# A helical minibinder against a BglG family antiterminator

The starting design was a 64-residue minibinder that laid a long first helix across its target, a BglG family transcription antiterminator from Staphylococcaceae, with a second helix adding contacts at one edge. All structures and outcomes here were computed, and none was measured.

Target sequence: MKHIKPMINRLENNILIKNTLLEQIKFEYSEIHSQTSHISKKLIPTISEDEIGFLTLYFAREIERNPRKIKTLIACTTGIGTSELLRVKIEKNIPEIEVTDVISSETINSEIINDIDLIISTISIKDFDVRPVVVVSAMFNKNDQAKLKSIIPKLGVNYE

Starting binder: DPMAGFSPDQKRAYLWLRKRQMPRLISLYAGLIFEYLRDEYGEEVAKEEMPEVLKIMEDAGANN

Folding the sequences together gives this model.
Amino acid sequence: MKHIKPMINRLENNILIKNTLLEQIKFEYSEIHSQTSHISKKLIPTISEDEIGFLTLYFAREIERNPRKIKTLIACTTGIGTSELLRVKIEKNIPEIEVTDVISSETINSEIINDIDLIISTISIKDFDVRPVVVVSAMFNKNDQAKLKSIIPKLGVNYE
Amino acid sequence: DPMAGFSPDQKRAYLWLRKRQMPRLISLYAGLIFEYLRDEYGEEVAKEEMPEVLKIMEDAGANN
């Protein structure tokens, strides 16, 4: 769906089309579908669930074609070698994350984080609420990996 | 519940990252609306209507 004019013409003429993938779309892209449905019902009150499904699929595919990585700062107190191992483990195990820099937890400030979505730290950072901080061990064990994976909202990935 | 068992830090991170999806979805949807309005009514009308369209989208997303 590159244009919505055919959809609007169908709605204006009471032409119903069936989206045979509707249940699969709602399952695979549940968050995008929820957001699309909420917005669509306010903008186009006559919109059908089948049409919302087509829009959802279009948005999901556009987002997947041009994935935006979660720009992440690693804040730690350990040496460069250990910090680099942590970076490699994170990027290898969580492909949604792009580590933009590794810094000391003491040097975090509002200017450094301007382009950052997430901070992964090896120590607790007190009185800092400008960006979300997730604390992991320097070894980045399986519990740390599961913790970090769990906070990434499922957008749905295409399945071929 | 996708946040079942989350610590406060995990909950904050999940909610923040979820919110980051909404601007991209709104941008894509706005593009479809703008192209429709431009093609049907001309660029001037499209530009005049888009602020209200964006407000509706952002308000709908803020309540989600």

Near the binder's N-terminus, Phe6, Ala13, Tyr14 and Leu17 gathered around the target's Ile151. Farther along, Leu25, Leu28, Tyr29 and Leu32 covered the target's Phe59. The binder's Arg18, Arg20 and Glu40 formed salt bridges with the target's Glu31, Asp117 and Lys5, respectively. Each variant was made from the best design so far, called the template, and compared with it.

## The middle of the long helix and its flanks

The first variant combined Arg12Lys, Gln21Leu, Glu58Leu and Asn64Gln. Gln21 had touched the target's Leu155 and Asn64 its His38, while Arg12 and Glu58 had no steady partner. The interface was predicted to become stronger, and this variant became the template. Leu21 added the target's Glu31, Ile32 and Gln35, and Lys12 formed a salt bridge with its Asp129. Gln64 stayed on His38, and Leu58 made no lasting contact. Leucine plausibly filled a partly hydrophobic space better than glutamine, though the substitutions were not separated.

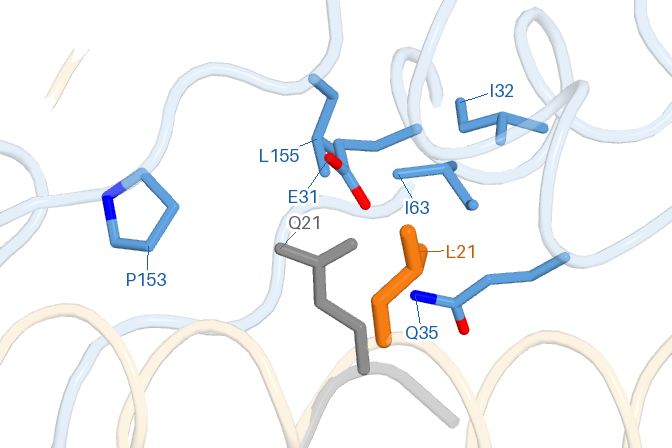
Gln21Leu near the target's Glu31, Ile32, Gln35 and Leu155, with the old side chain gray, the new one orange and target residues blue. Throughout, dashed lines are the polar contacts of just the one model drawn; the text goes by what most predictions agree on, which may be fewer bonds.

Leu17Phe and Leu21His replaced the leucine lying on the target's Ile70, Ile151 and Pro153, and the one just introduced. This binder was predicted to bind more weakly than the template. Phe17 kept Ile70 but traded the others for Asp117 and Leu155, and His21 found no steady partner. The binder's Ala13 and Tyr14 also left Ile151, suggesting that the rings seated this stretch of helix less well.

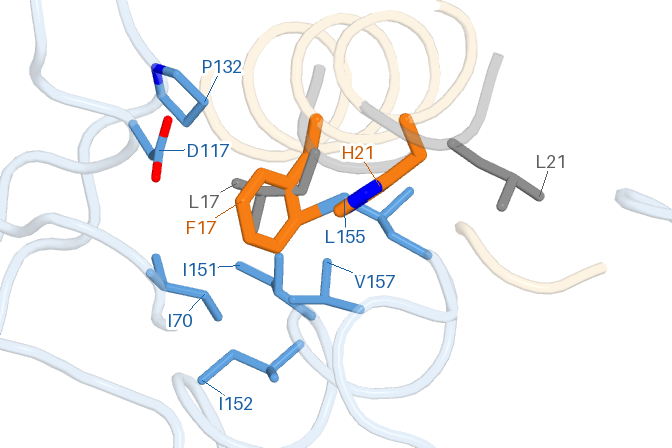
Leu17Phe and Leu21His with the target's Ile70, Asp117, Ile151 and Leu155.

Next came Gln10Ser, Tyr29Met, Glu40Ser and Val53Glu. Gln10 had lain on the target's Lys147 and Ile151, and Tyr29 on its Ile39, Leu43 and Phe59, with a hydrogen bond to Ser40. Glu40 had paired with the target's Lys5, and Val53 had grazed its Leu43. The changes made a far poorer predicted binder, with no reliable placement on the target. Losing several contacts while putting a charge near Leu43 may have been too much at once.

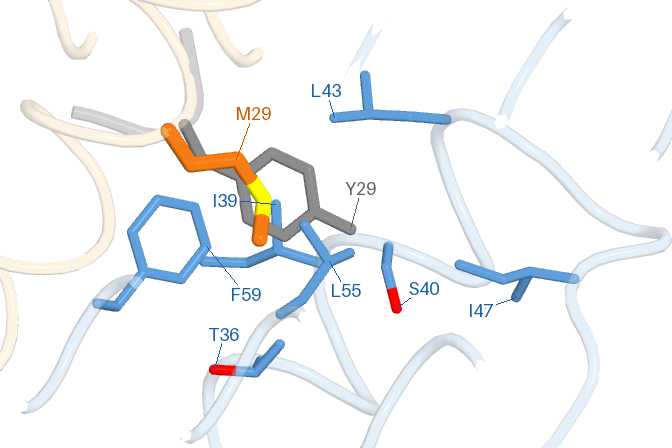
Tyr29Met with the target's Ile39, Ser40, Leu43 and Phe59.

Leu21Gln and Gln64Asn restored the starting residues at the positions facing the target's Ile32 and His38. Versus the template, this variant was predicted to bind worse. Gln21 retained only the target's Leu155. Asn64 hydrogen-bonded to His38, but the binder's Ala60 lost its backbone bond to that residue. This pair therefore probably supplied at least part of the earlier gain, with leucine's wider packing the likelier source.

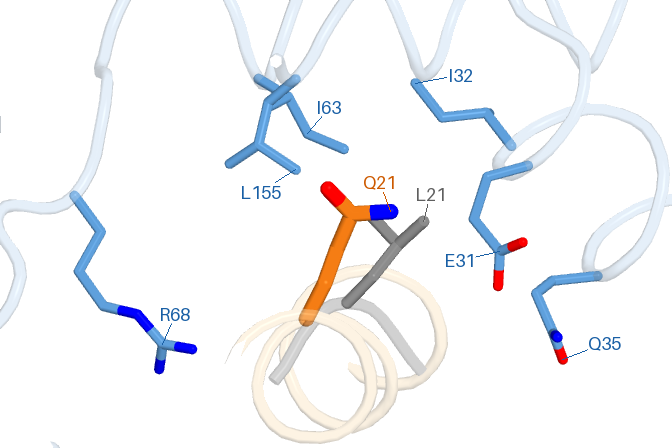
Leu21Gln with the target's Glu31, Ile32, Gln35 and Leu155.

Trp16Tyr altered a ring resting on the target's Arg131 and Pro132, and Glu49Lys a residue with no regular contact. The modelled interface became neither stronger nor weaker, so the template was kept. Tyr16 preserved that packing, touched the target's Asp117 and hydrogen-bonded to Arg131, while Lys49 remained free. Either aromatic ring apparently suited this spot.

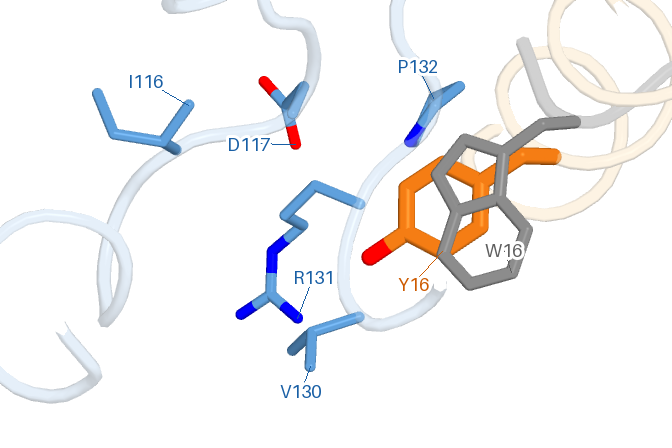
Trp16Tyr with the target's Asp117, Arg131 and Pro132.

Met22Ala and Ile26Lys followed. Met22 had packed on the target's Gln35 and Ile39, with a backbone hydrogen bond to Gln35, and Ile26 had brushed Ile39. Predicted binding was weaker than the template's. Both new residues made only glancing contact, and the binder's Leu21 slipped off the target's Glu31 and Ile32. Alanine was probably too short to replace methionine, and lysine offered a hydrophobic surface little.

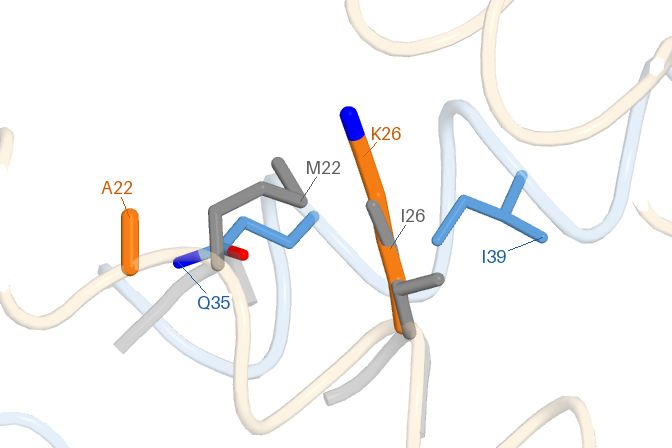
Met22Ala and Ile26Lys with the target's Gln35 and Ile39.

Another variant carried Leu17Phe, Arg18Glu, Leu21Phe and Gln64Met. The leucines had covered the target's Ile151 and Ile32 regions, Arg18 had bridged to its Glu31, and Gln64 had touched its His38. The result was a poorer predicted binder. Phe17 held only the target's Ile70, Phe21 turned to Tyr159, and Met64 spread onto Ser34 and Gln35. Glu18 now faced the like charge of Glu31, so repulsion probably compounded the lost leucine packing.

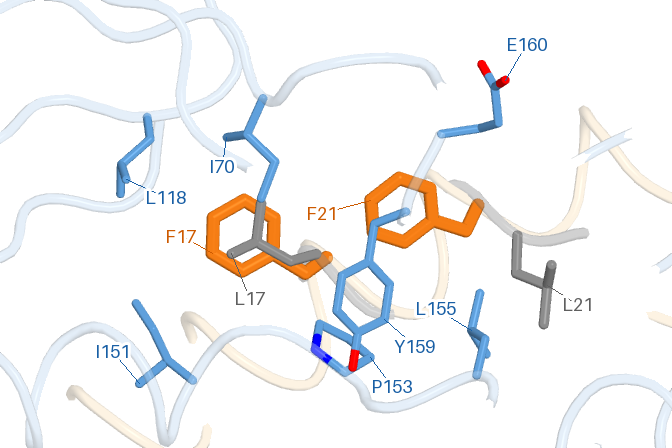
Leu17Phe and Leu21Phe with the target's Ile70, Ile151, Leu155 and Tyr159.

## The surface around the target's Phe59 and Ile63

Ala13Ile, Arg24Glu, Gly31Ile and Met57Tyr were tested together. Ala13 had touched the target's Ile151 and Met57 its Ile39 and Leu43, while Gly31 had no steady partner. Arg24 had lain on the target's Ile63 and Arg68, hydrogen-bonding to the backbone of Asn66. This variant was predicted to bind far worse, and its position on the target was uncertain. Crowding by the enlarged side chains was possible, but no contacts were available to confirm it.

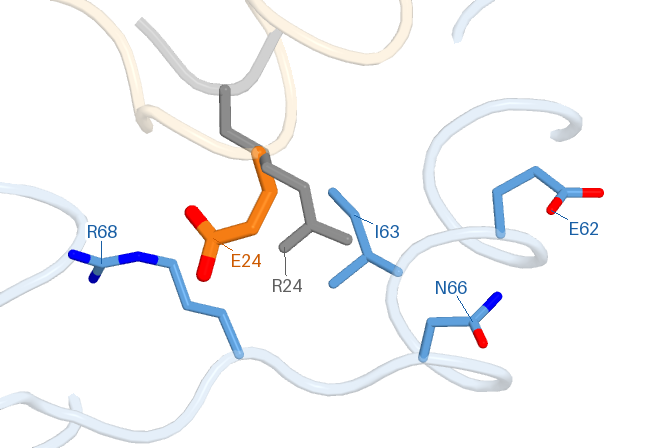
Arg24Glu with the target's Glu62, Ile63, Asn66 and Arg68.

The next set was Arg20Leu, Arg24Met, Leu25Trp and Tyr36Leu. Arg20 had bonded to the target's Asp117 and the backbone of Arg68 and Lys69, and Arg24 to the backbone of Asn66. Leu25 had sat on the target's Ile32, Gln35 and Phe59, and Tyr36 on its Ile4, Lys5 and Ile8. The predicted interface became far weaker, and the binder shifted. Leu20 and Met24 could not make the arginines' bonds, and Leu36 moved to the target's Met7 and Leu11. Trp25 reached the target's Thr36 and Ile39, but its bulk may have helped displace the binder's Leu21 from Ile32.

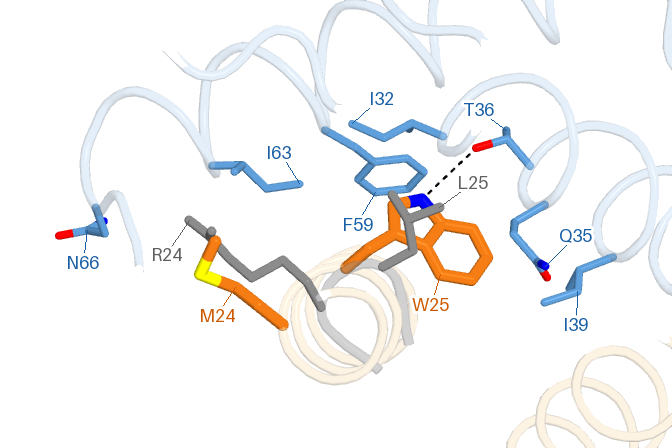
Leu25Trp and Arg24Met with the target's Ile32, Thr36, Phe59 and Ile63.

Phe6Tyr, Lys12Tyr, Leu25Tyr and Asn63Ile replaced residues that had met the target's Ser150 and Ile151, Asp129, Phe59 and, faintly, His38, in that order. Computed binding was far weaker than the template's. The tyrosines hydrogen-bonded to the target's Ser150, Asp129 and Thr36, while the binder's Ile63 had no steady contact. However, Tyr6 and Leu17 lost the target's Ile151, and Leu21 again lost Glu31 and Ile32. New hydrogen bonds apparently did not repay the disturbed packing and the missing Lys12 salt bridge.

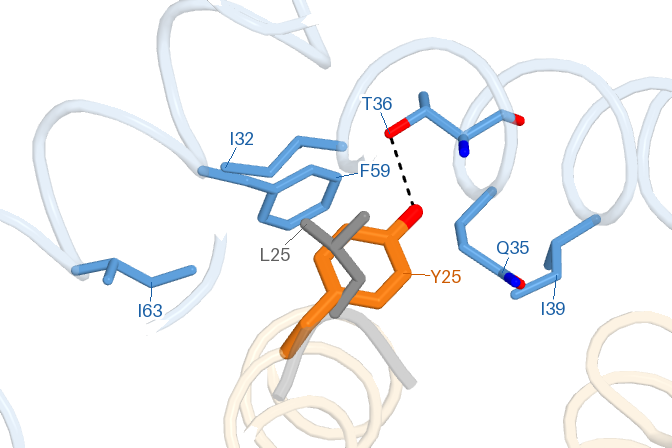
Leu25Tyr with the target's Ile32, Gln35, Thr36 and Phe59.

Leu25Tyr then appeared with Gln10Val, Tyr36Ile and Ile56Gln. Besides Leu25's site on Phe59, these affected contacts with the target's Lys147 and Ile151, its Ile4 to Ile8 stretch, and its Lys42 and Leu43. They made a far poorer predicted binder that could not be placed with confidence. Every variant with a ring at position 25 had fared badly, hinting at limited room, although none changed that position alone.

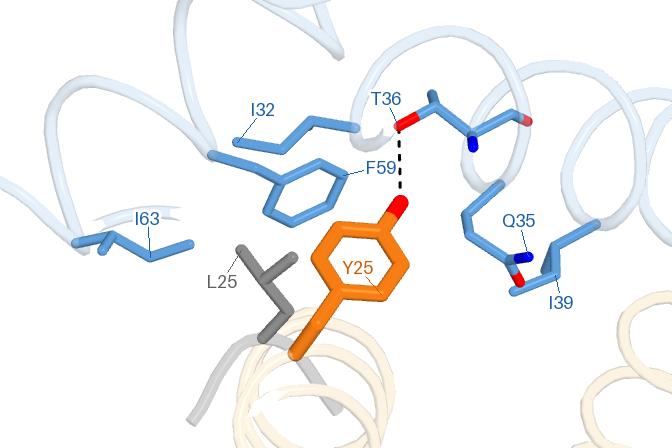
Leu25Tyr with the target's Ile32, Ile39, Phe59 and Ile63.

Phe6Tyr returned alongside Leu21Arg, Arg24Tyr and Ala60Asp. The old residues had packed on the target's Ile151, Ile32, Ile63 and Ile39, respectively. This variant was expected to bind worse. Tyr24 kept Ile63 and the bond to the target's Asn66, but Tyr6 again left Ile151, Arg21 reached only Pro153 and Leu155, and Asp60 merely grazed Lys42. Giving up nonpolar packing at several sites was the likely cost.

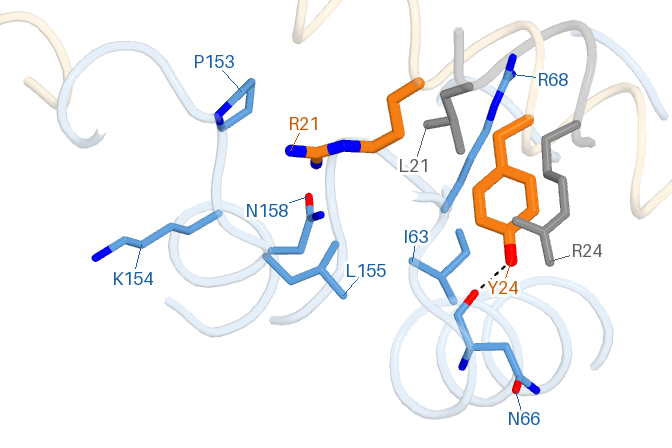
Arg24Tyr and Leu21Arg with the target's Ile63, Asn66, Pro153 and Leu155.

Arg24Glu was then paired with Tyr29Leu, changing the residues that hydrogen-bonded to the target's Asn66 and Ser40. The modelled interface was about as strong as before, and the template stayed. Glu24 hardly touched the target, while Leu29 lost Ser40 but kept Ile39, Leu43 and Phe59. Hydrophobic coverage thus seemed to matter more than the hydroxyl at 29. Removing Arg24's repulsion with the target's Arg68 may have offset its lost contacts, and Arg24Glu alone was unlikely to explain the earlier large drop.

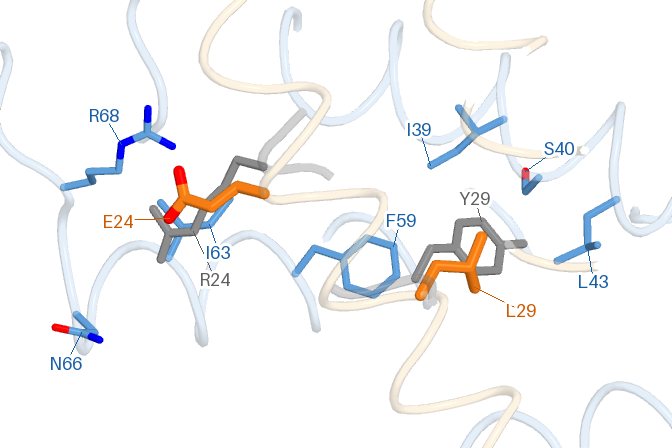
Tyr29Leu and Arg24Glu with the target's Ile39, Leu43, Phe59 and Arg68.

## The Ile151 patch and the edges of the interface

Phe6Asp and Tyr14Phe changed two rings on the target's Ile151, which had also touched its Ser150 and Pro153, respectively. This binder was predicted to bind more weakly. Asp6 made no steady contact, Phe14 only brushed the target's Glu31, and the binder's Ala13 and Leu17 left Ile151 too. A charge in place of Phe6 probably loosened the whole cluster.

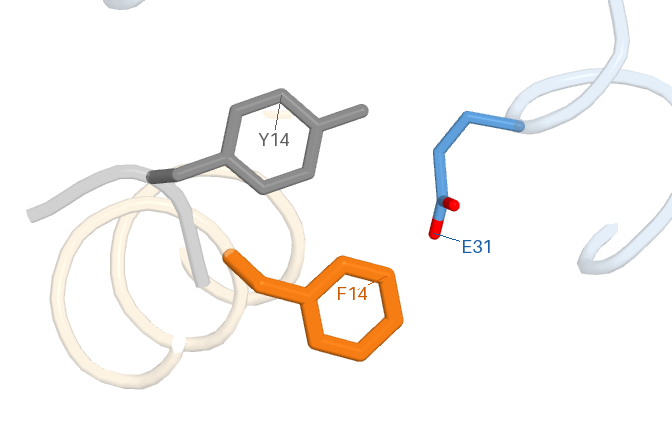
Tyr14Phe near the target's Glu31, with the old binder superimposed on the new pose.

Phe6Leu, Asp9Tyr, Tyr36Asn and Ala60Lys came next. Phe6 had covered the target's Ile151, Asp9 had grazed its Val133, Tyr36 had lain on its Ile4 and Ile8, and Ala60 on its Ile39 and Lys42. Together they made a far poorer predicted binder with no dependable pose. Removing aromatic packing at both ends and placing lysine beside Lys42 could each have contributed.

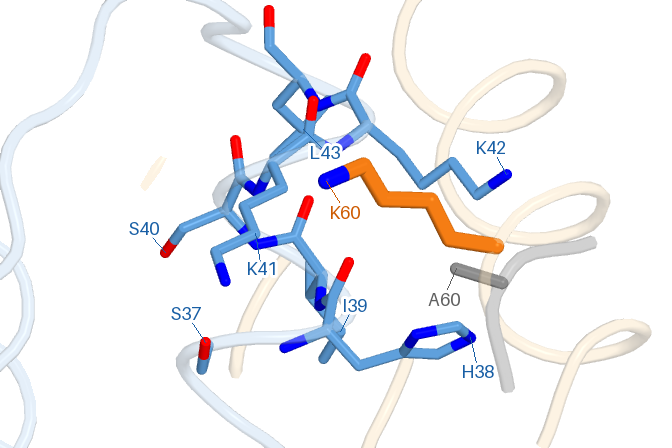
Ala60Lys near the target's His38, Ile39 and Lys42, with the variant superimposed on the template's pose.

Pro23Lys and Glu48Lys changed residues that had no steady contact with the target. This variant was predicted to bind better and became the template. Neither lysine engaged the target, but the binder's Asp9 gained a salt bridge to the target's Lys147 and a bond to the Val135 backbone, and Gln10 bonded to Ser150. The effect appeared indirect. Proline lacks the backbone NH that a helix uses for hydrogen bonding, so removing it may have settled the long helix, though Glu48Lys could also have contributed.

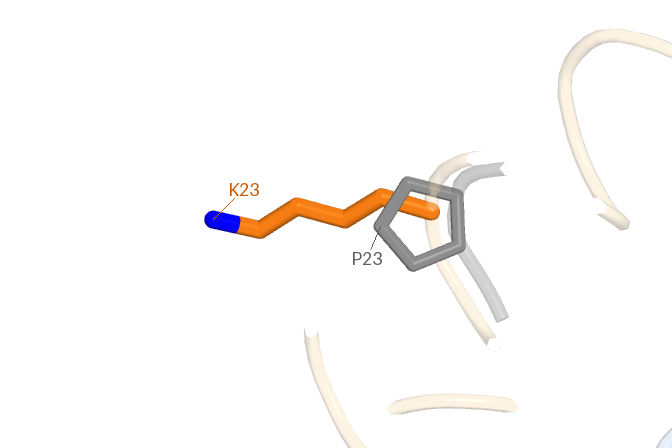
Pro23Lys, with no target residue close enough to be drawn.

Tyr14Phe, Met22Lys, Glu40Asp and Met57Gln were made on that template. Tyr14 had touched the target's Ile151, Glu40 its Lys5, and both methionines its Ile39. The predicted interface became weaker. Phe14 kept Ile151 and Asp40 kept the salt bridge, whereas Lys22 and Gln57 held only the target's Gln35 and Leu43, respectively. The loss of methionine packing on Ile39 was the most apparent explanation.

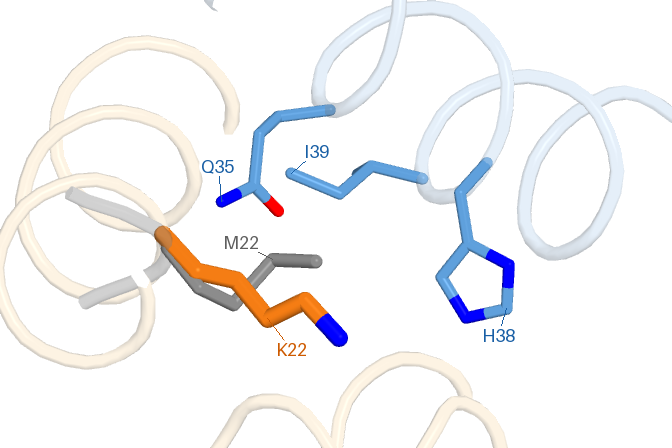
Met22Lys with the target's Gln35, His38 and Ile39.

Another variant joined Lys12Val, Tyr14Lys, Arg20Asn and Arg24Gln. Lys12 by then only skimmed the target near Asp129, Tyr14 lay on Ile151, and the arginines held Asp117 and the Asn66 to Lys69 backbone. Predicted binding was weaker than the template's. Val12 and Gln24 barely reached the target, and Lys14 kept Ile151 while bonding to Ser150's backbone. Asn20 made only a hydrogen bond to Asp117. Since position 24 had tolerated change, Arg20's lost reach and charge seemed the likelier cause.

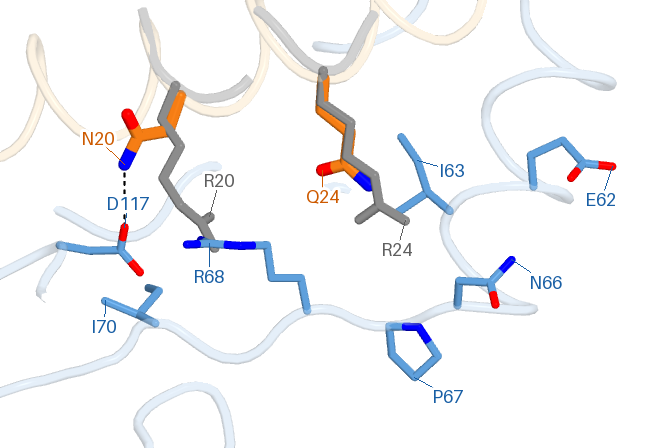
Arg20Asn and Arg24Gln with the target's Ile63, Asn66, Arg68 and Asp117.

Gln10Asn, Ala13Gln, Arg24Asn and Leu32Ile were also combined. Gln10 and Ala13 had packed on the target's Ile151, Arg24 on its Ile63, and Leu32 on its Tyr58 and Phe59. They made a poorer predicted binder in a shifted pose. The new Ile32 kept its partners and added the target's Ile4, while Asn24 made little contact. Asn10 and Gln13 moved toward the target's Asp129, and the binder's Asp9 lost its bonds, suggesting that the N-terminal end had slid off its site.

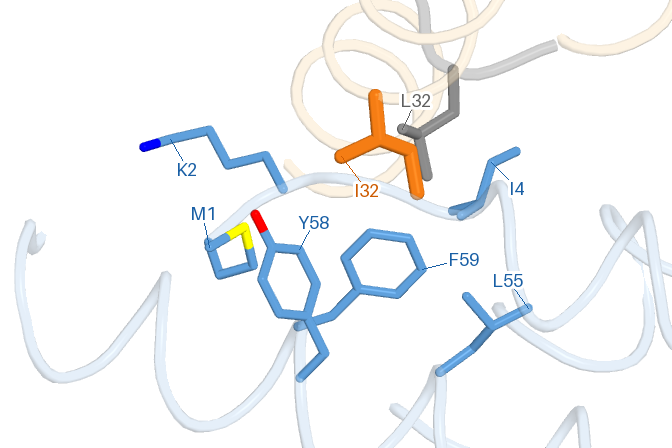
Leu32Ile with the target's Ile4, Tyr58 and Phe59.

## What the target wants from a binder

The best design carried Arg12Lys, Gln21Leu, Pro23Lys, Glu48Lys, Glu58Leu and Asn64Gln. It was predicted to bind far better than the starting design, with a confidently modelled interface.

Final binder: DPMAGFSPDQKKAYLWLRKRLMKRLISLYAGLIFEYLRDEYGEEVAKKEMPEVLKIMLDAGANQ

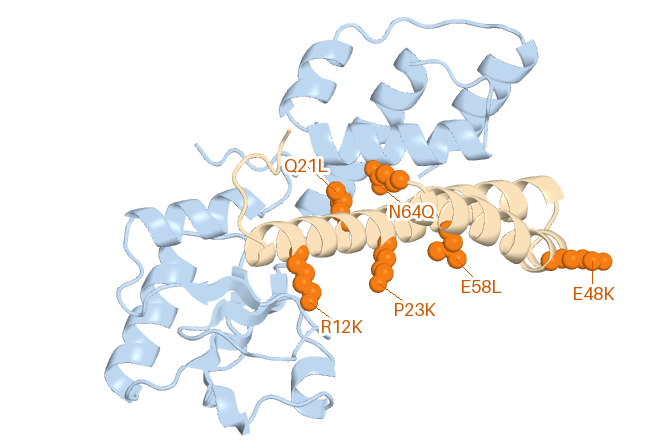
The final complex, with the target pale blue, the binder pale orange and side chains that differ from the start as orange spheres.

The predictions favored a long helix, without proline at 23, joining two hydrophobic patches. The target's Ile151 was best covered by Phe6, a small Ala13, an aromatic residue at 14 and Leu17. Its Phe59 and Ile39 region suited leucine-like side chains at 25, 28 and 32, tyrosine or leucine at 29, and methionines at 22 and 57. Leu21 linked the patches, and Tyr36 covered the target's Ile4 and Ile8. Around them, the favored designs paired Asp9, Arg18, Arg20 and an acid at 40 with the target's Lys147, Glu31, Asp117 and Lys5. Position 24 allowed some latitude, and 16 accepted tryptophan or tyrosine.

Most of these preferences were inferred from combined substitutions. With that caution, the predictions argued against rings at 17, 21 and 25, polar replacements at 6, 21, 22 and 57, an acid facing the target's Glu31, and hydrogen bonds gained at the expense of hydrophobic packing.